# Tuning a nanobody against RecX

The target is regulatory protein RecX from Eubacteriales, possibly just one domain of it.

Target sequence: MMRRARDVQSPDLRTLSREELEEVYRKTLDLAAKLLSYRALSASALREKLIDKGCAEEAADYALAYLQEHGFQDDRKYAESTVRSYTRRGYGTLRIRQELRRRGIERDDADAVMEDCEPDLDAMLALLDKRLHGDLSDRKEVNKAVAALQRRGFLWEDIRRALNEYGASIDADFD

Starting nanobody, numbered sequentially along the chain: QVQLQESGGGLVQAGGSLRLSCAASGNTSSIFIMGWYRQAPGKEREFVAAILRSGLTKYADSVKGRFTISRDNAKNTVYLQMNSLKPEDTAVYYCASDDDDYWGQGTQVTVSS

The predicted pose of the binder on its target:
């Protein structure tokens, strides 16, 4: 439904006086701002919540445009905050992209915020040390540690680099 | 018509605090967003903080963590609590409503080192 759906989910806005239409738009904007005051939301999630609460699509789109124009809603900033939060929690690139998608962040914004995102090597090394305790000789335990890193969304190439760095740090300590 | 009147400006030493007030009168039922802007001599007016009727706030990066905007809808008044003031905060502070481009006359804030 790329074109406006002519407000099929709510009373027909075309039958309203100008004063009534302004009131509908104002109430929709107030509701949108109230929803954002509870927590940050992507544009698509906020729009979906407004529709679910009975707002006309045109009024929801107006409210979104108004809040975006005034800087109260910004998908790029929301995505940046999400990346920082999930990186700090020890998640890798694949899991972070999945979370951005789940939150309704469009691909262009997700690609832009992930462009400068480097995998957290220290987070991977900490998980390796927690599971292996400096012992790389047990292949079964190493495979389990690799699987744990993969479940957190790290790419194999990054995990391999972390394993190499971990091994190097163990050799230095034995000297 | 909406009239906006600022108060609370003055001279303060760096590290000090001031609280600005902006009282709105007239047809205030239509006011959705209120905010503060500032203009230092020879510079363009810049955004400081804004607050929606719902209480949702937004701040310029230069003041985040030091300034707090709040709103009393019953009094149609917006406050700007300014803490940890720096000489670069020196400016005329203007209250504004974005809905109809209403502006106050401004209140001077001067922060001495």
């Amino acid at each position: 439904m790329m074109r406006r759906a002519r407000d099929v989910q709510s009373p027909d806005l075309r039958t309203l006086s100008r004063e009534e239409l302004e009131e509908v738009y104002r109430k929709t904007l107030d509701l949108a701002a109230k929803l954002l005051s509870y927590r940050a939301l992507s544009a698509s999630a906020l729009r979906e919540k407004l529709i679910d609460k009975g707002c006309a699509e045109e009024a929801a789109d107006y409210a979104l445009a108004y809040l975006q124009e005034h800087g109260f809603q910004d998908d790029r900033k929301y995505a940046e905050s999400t990346v920082r939060s999930y990186t700090r929690r020890g998640y890798g690139t694949l899991r972070i992209r999945q979370e951005l998608r789940r939150r309704g962040i469009e691909r262009d914004d997700a690609d832009a915020v992930m462009e400068d995102c480097e995998p957290d090597l220290d987070a991977m090394l900490a998980l390796l040390d927690k599971r292996l305790h400096g012992d790389l000789s047990d292949r079964k335990e190493v495979n389990k540690a690799v699987a744990a890193l993969q479940r957190r969304g790290f790419l194999w190439e990054d995990i391999r680099r972390a394993l190499n760095e971990y091994g190097a740090s163990i050799d230095a300590d034995f000297d | 018509q909406v009239q906006l009147q600022e108060s609370g400006g003055g001279l303060v030493q760096a590290g000090g605090s001031l609280r600005l007030s902006c009282a709105a009168s007239g047809n205030t039922s239509s006011i959705f967003i209120m905010g503060w802007y500032r203009q230092a001599p020879g510079k363009e007016r810049e955004f400081v903080a804004a607050i929606l009727r719902s209480g949702l706030t937004k701040y310029a990066d230069s003041v985040k963590g030091r300034f707090t905007i709040s709103r009393d809808n019953a009094k149609n008044t917006v406050y700007l609590q300014m803490n940890s003031l720096k000489p670069e905060d020196t400016a005329v502070y203007y209250c504004a409503s974005d809905d109809d481009d209403y502006w106050g006359q401004g209140t001077q804030v001067t922060v001495s080192s």

All structures and binding effects here are computed predictions, not measurements.

## 1. Position 32 in CDR1

How does mutating the nanobody's Phe32 to Lys affect predicted binding? It improves, making this variant the running best.

Phe32 lies against the target's Leu29, Asp30 and Tyr66. Lys keeps only Tyr66, while the binder's Leu56 gains contact with target Ala33. A flexible, positive chain may suit this partly acidic patch better than a ring, although no salt bridge appears.

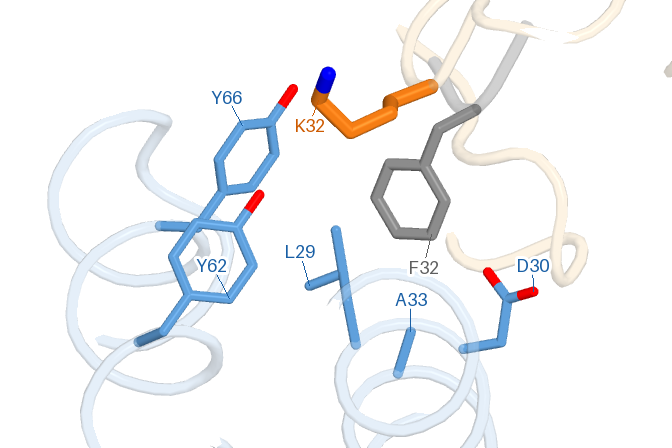
Phe32 (gray) to Lys (orange), with target residues including Leu29, Asp30 and Tyr66 in blue. The close-ups each come from a single predicted structure, whose polar contacts are dashed; the text goes by what most predictions agree on, which may be fewer bonds.

## 2. Position 56 in CDR2

Does Leu56 to Val help or hurt in the model? It hurts badly.

Leu56 nestles among the target's helical Ala33, Leu36 and Ser37 and its loop residue Phe72. With Val, no reliable complex emerges. The shorter chain probably cannot span this largely hydrophobic patch.

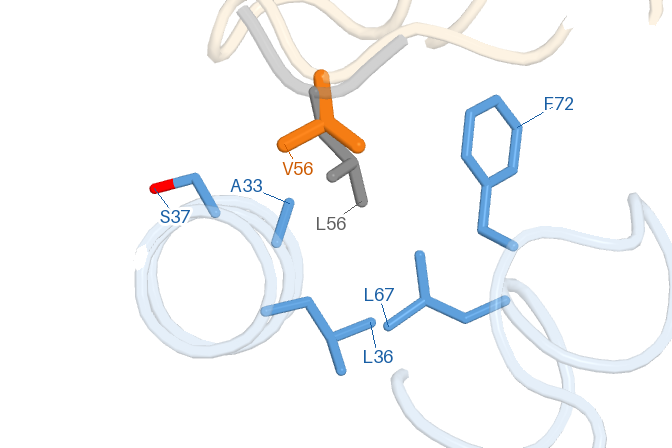
Leu56 to Val, with target Ala33, Leu36, Ser37 and Phe72.

## 3. Positions 33 and 52 in CDR1 and CDR2

Is predicted binding lower or higher after Ile33 to Phe and Leu52 to Val? Far lower.

Ile33 rests on the target's Tyr66 and His70, and Leu52 on its Phe72. The variant cannot be placed with confidence. Crowding at 33 or a gap at 52 could be responsible.

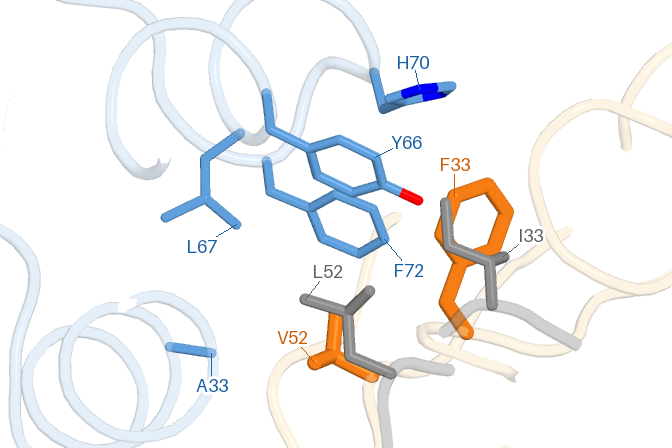
Ile33 to Phe and Leu52 to Val, with target Tyr66, His70 and Phe72.

## 4. Positions 50 and 99 in CDR2 and CDR3

What do Ala50 to Gly and Asp99 to Trp mean for computed binding? It is greatly reduced.

Ala50 only grazes target Phe72, while Asp99 hydrogen-bonds to target His70. The variant's binding mode is uncertain, and either the more flexible Gly or the bulky Trp might be the cause.

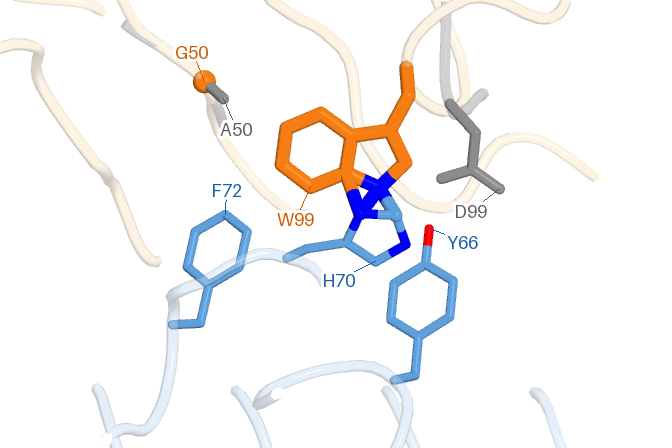
Ala50 to Gly and Asp99 to Trp, with target Tyr66, His70 and Phe72.

## 5. Position 52 in CDR2

Does Leu52 to Arg raise predicted binding? No, it lowers it sharply.

Leu offers target Phe72 a compact, nonpolar partner, and with Arg no dependable complex forms. A long, charged chain is probably hard to accommodate here.

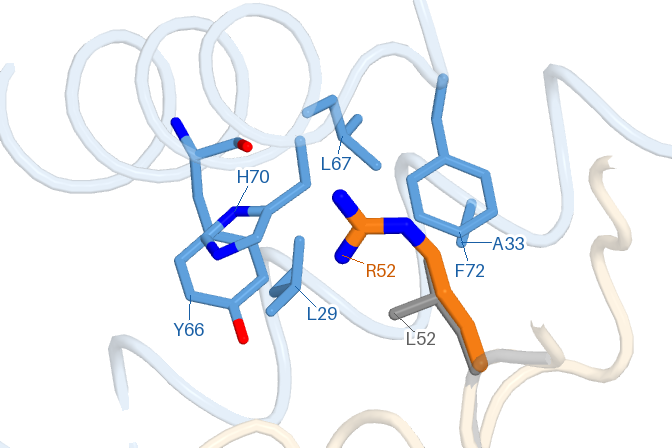
Leu52 to Arg, overlaid on the earlier pose, with target Leu67 and Phe72.

## 6. Positions 53 and 54 in CDR2

Would Arg53 to Gln with Ser54 to Lys give a stronger or weaker predicted binder? Neither; it is comparable, and the running best stands.

Gln removes a positive charge near target Arg26 but finds no stable partner. Ser54 skims the target's Asp30, Ala33 and Lys34, whereas Lys settles against Asp30. The binder's Lys32 also reaches target Leu29. These changes may be minor or may cancel.

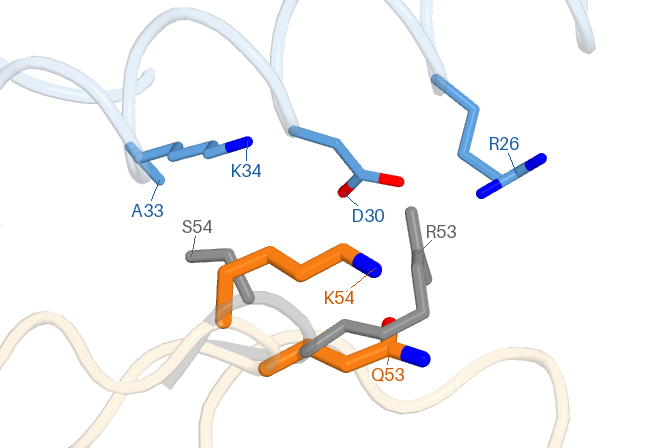
Arg53 to Gln and Ser54 to Lys, with target Arg26, Asp30 and Lys34.

## 7. Positions 32 and 33 in CDR1

How do Lys32 to Phe and Ile33 to Lys affect modelled binding? It suffers heavily.

Phe32 regains the target's Leu29 and Asp30, and the binder's Ser54 meets target Lys34. Lys33 trades packing on target Tyr66 and His70 for a hydrogen bond to His70. Undoing the earlier gain at 32 probably contributes, but the contacts do not explain so large a drop.

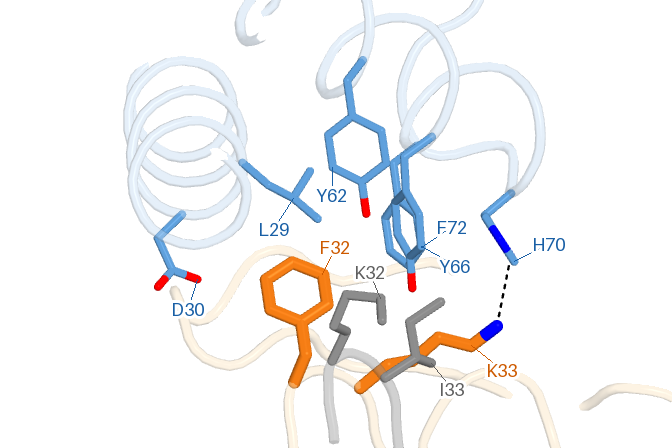
Lys32 to Phe and Ile33 to Lys, with target Leu29, Asp30, Tyr66 and His70.

## 8. Positions 52 and 53 in CDR2

Are Leu52 to Asp and Arg53 to His predicted to help or hurt? They hurt severely.

No convincing complex remains. Asp puts a charge where Leu meets target Phe72, a plausible cost, but His replaces the Arg near target Arg26 at the same time.

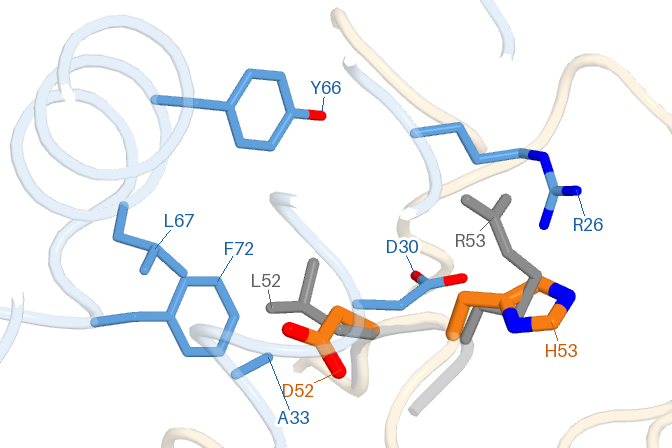
Leu52 to Asp and Arg53 to His, overlaid on the earlier pose, with target Arg26, Asp30 and Phe72.

## 9. Position 58 in CDR2

Is computed binding lower or higher after Lys58 to Val? Much lower.

Lys58 hydrogen-bonds to the backbone of target His70 and lies along Gly71 and Phe72 in the following loop. Val leaves the pose unresolved, probably because it has neither the reach nor a side-chain donor.

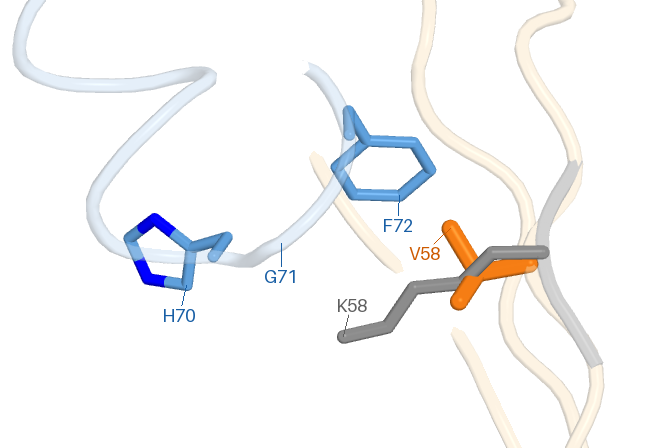
Lys58 to Val, overlaid on the earlier pose, with target His70, Gly71 and Phe72.

## 10. Position 99 in CDR3

What does Asp99 to Tyr mean for predicted binding? A steep reduction.

Tyr still touches target His70 but loses Asp's hydrogen bond to it. Ring contact seems a poor substitute for a small, charged acceptor.

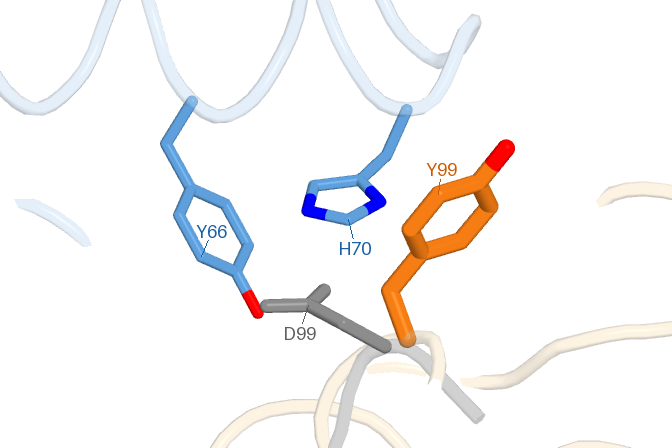
Asp99 to Tyr, with target Tyr66 and His70.

## 11. Positions 52 and 99 in CDR2 and CDR3

Do Leu52 to Ser and Asp99 to Tyr raise modelled binding? No, it falls a long way.

Ser offers target Phe72 little nonpolar surface, and Tyr displaces the Asp bonded to target His70. The pose becomes unreliable. Since Tyr99 is already costly alone, Ser's share is unclear.

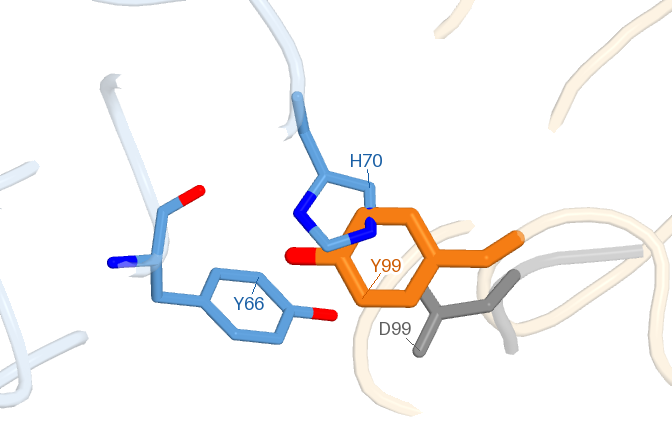
Asp99 to Tyr in the double variant, overlaid on the earlier pose, with target Tyr66 and His70.

## 12. Position 33 in CDR1

Would Ile33 to Lys alone make a stronger or weaker predicted binder? Neither; it is about the same, so Ile stays.

Lys gives up packing on the target's Tyr66 and His70, but hydrogen-bonds to His70 and reaches Phe72, apparently an even trade. The drop in variant 7 therefore seems to involve Phe32 or the combination.

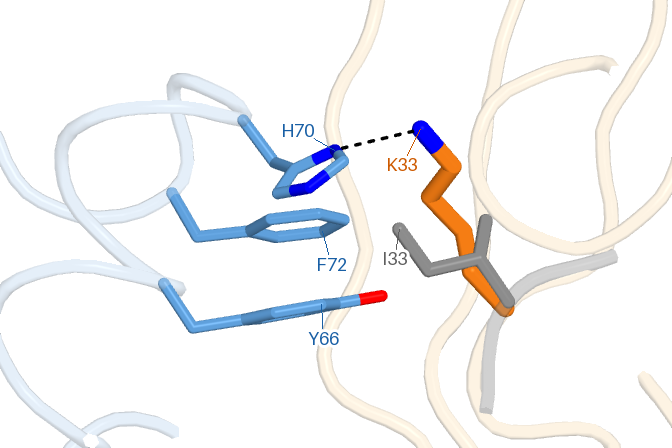
Ile33 to Lys, with target Tyr66, His70 and Phe72.

## 13. Position 33 in CDR1

How does Ile33 to Met affect computed binding? It improves, and Met33 joins Lys32 in the running best.

Met keeps target His70 and exchanges Tyr66 for Phe72, while the binder's Lys32 picks up target Leu29. Met may succeed by offering a reach like Lys's without bringing a charge near the Phe72 ring.

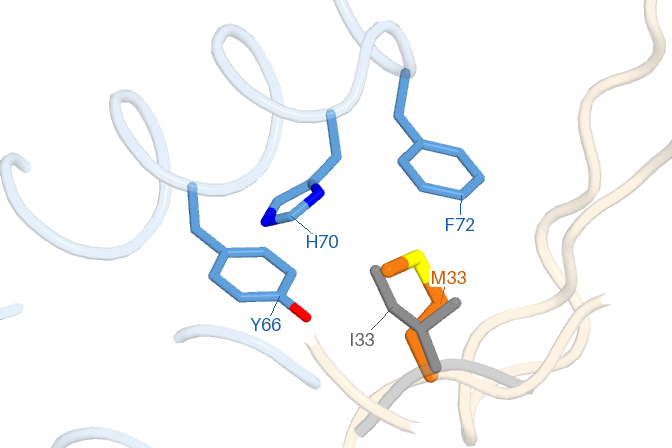
Ile33 to Met, with target Tyr66, His70 and Phe72.

## 14. Position 99 in CDR3

Is Asp99 to Trp expected to help or hurt? It hurts greatly.

Like Tyr, Trp leans on target His70 without preserving the hydrogen bond. Both results suggest that this spot favors a small polar partner over an aromatic one.

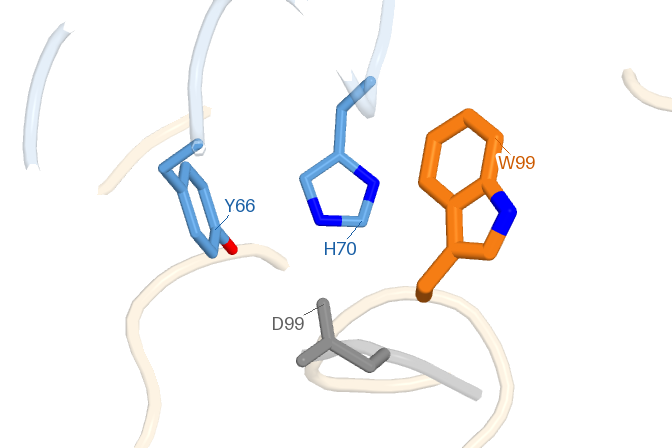
Asp99 to Trp, with target Tyr66 and His70.

## 15. Position 58 in CDR2

Is predicted binding lower or higher after Lys58 to Gly? Far lower.

Gly removes the side chain that bonds to target His70's backbone and covers Gly71 and Phe72. As with Val, no trustworthy complex results, suggesting that a long donor matters.

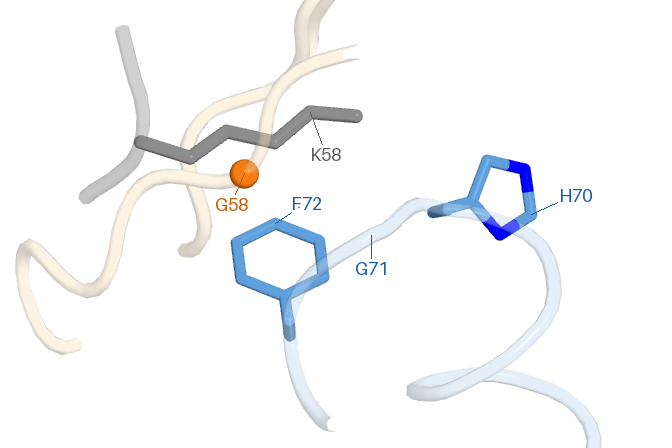
Lys58 to Gly, overlaid on the earlier pose, with target His70, Gly71 and Phe72.

## 16. Position 33 in CDR1

What does Met33 to His mean for modelled binding? It is reduced.

His keeps the target's His70 and Phe72 and adds packing and a hydrogen bond with Tyr66. The binder's Ala50 also meets Phe72. These extra contacts do not explain the loss; perhaps a rigid, polar ring fits less comfortably than Met.

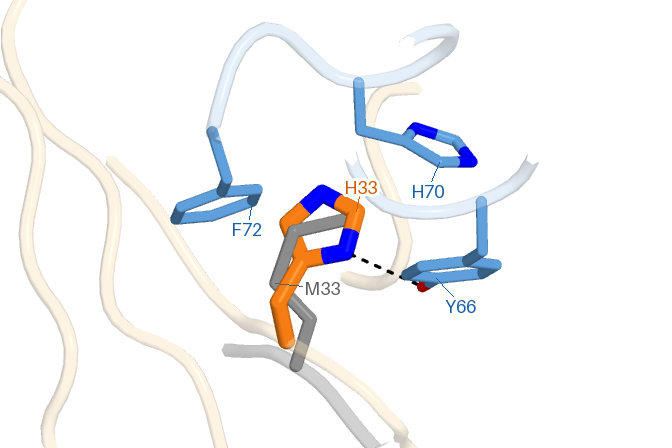
Met33 to His, with target Tyr66, His70 and Phe72.

## 17. Positions 54 and 58 in CDR2

Do Ser54 to Glu and Lys58 to Arg raise predicted binding? They do, and both enter the running best.

Glu keeps Ser's contacts with target Ala33 and Lys34 and adds Asp30. Arg preserves the bond to target His70's backbone and the packing on Gly71 and Phe72. Glu may complement Lys34's charge, or Arg may fit the loop better, but neither is tested alone.

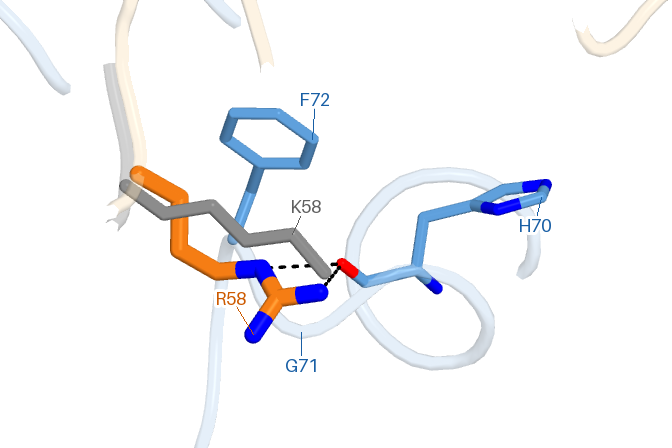
Lys58 to Arg, with target His70, Gly71 and Phe72.

## 18. Positions 53 and 98 in CDR2 and CDR3

Would Arg53 to Ile with Asp98 to Glu give a stronger or weaker predicted binder? Much weaker.

In the running best, Arg53 touches target Arg26 and forms a salt bridge with Asp30, which Ile merely brushes. Glu98 keeps Asp98's hydrogen bond to target Tyr66 but loses the packing. The binder's Glu54 also leaves target Lys34 and sits near the like-charged Asp30. Poorer charge balance is a plausible cause, though either mutation could contribute.

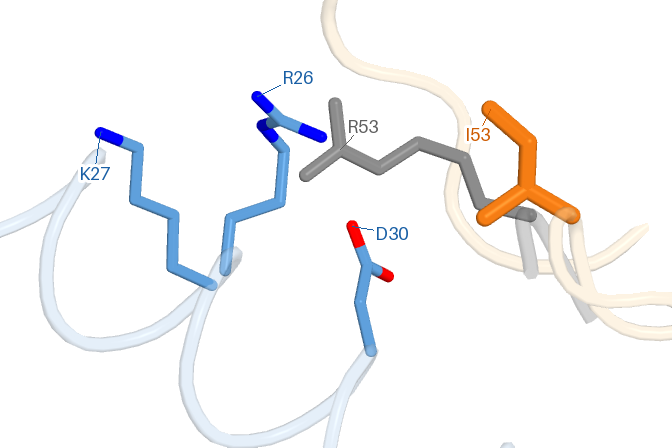
Arg53 to Ile, with target Arg26, Lys27 and Asp30.

## What RecX wants from a binder

The best design is variant 17, combining Phe32 to Lys, Ile33 to Met, Ser54 to Glu and Lys58 to Arg. Its predicted binding is far better than the start's, with moderate confidence in the interface.

Final sequence: QVQLQESGGGLVQAGGSLRLSCAASGNTSSIKMMGWYRQAPGKEREFVAAILREGLTRYADSVKGRFTISRDNAKNTVYLQMNSLKPEDTAVYYCASDDDDYWGQGTQVTVSS

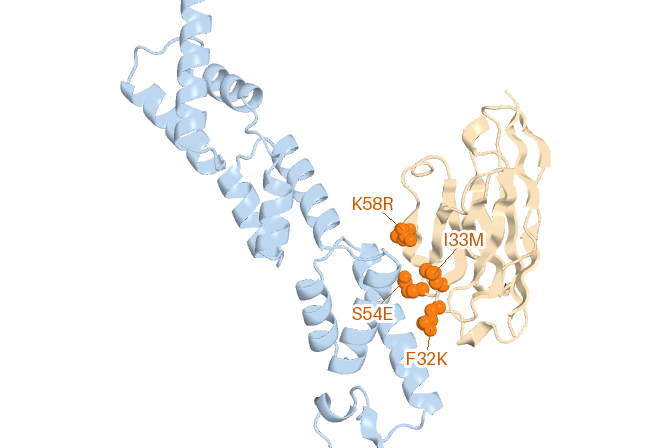
The final complex, with the target pale blue, the binder pale orange and mutated side chains as orange spheres.

The predictions favor nonpolar chains around the target's Phe72: Met33, Leu52 and Leu56 on the binder. They also favor a long, positive donor at 58 for target His70's backbone, and Lys over Phe at 32 beside target Leu29 and Tyr66.

At the target's Asp30 and Lys34, the favored design presents Arg53 and Glu54, while its Asp98 hydrogen-bonds to target Tyr66. Evidence for these three comes only from paired mutations, and Gln53 with Lys54 is tolerated in an earlier design.

The predictions argue against shortening 56 or 58, Arg at 52, His at 33 and aromatic rings at 99, even though Asp99 is not among the final model's main contacts.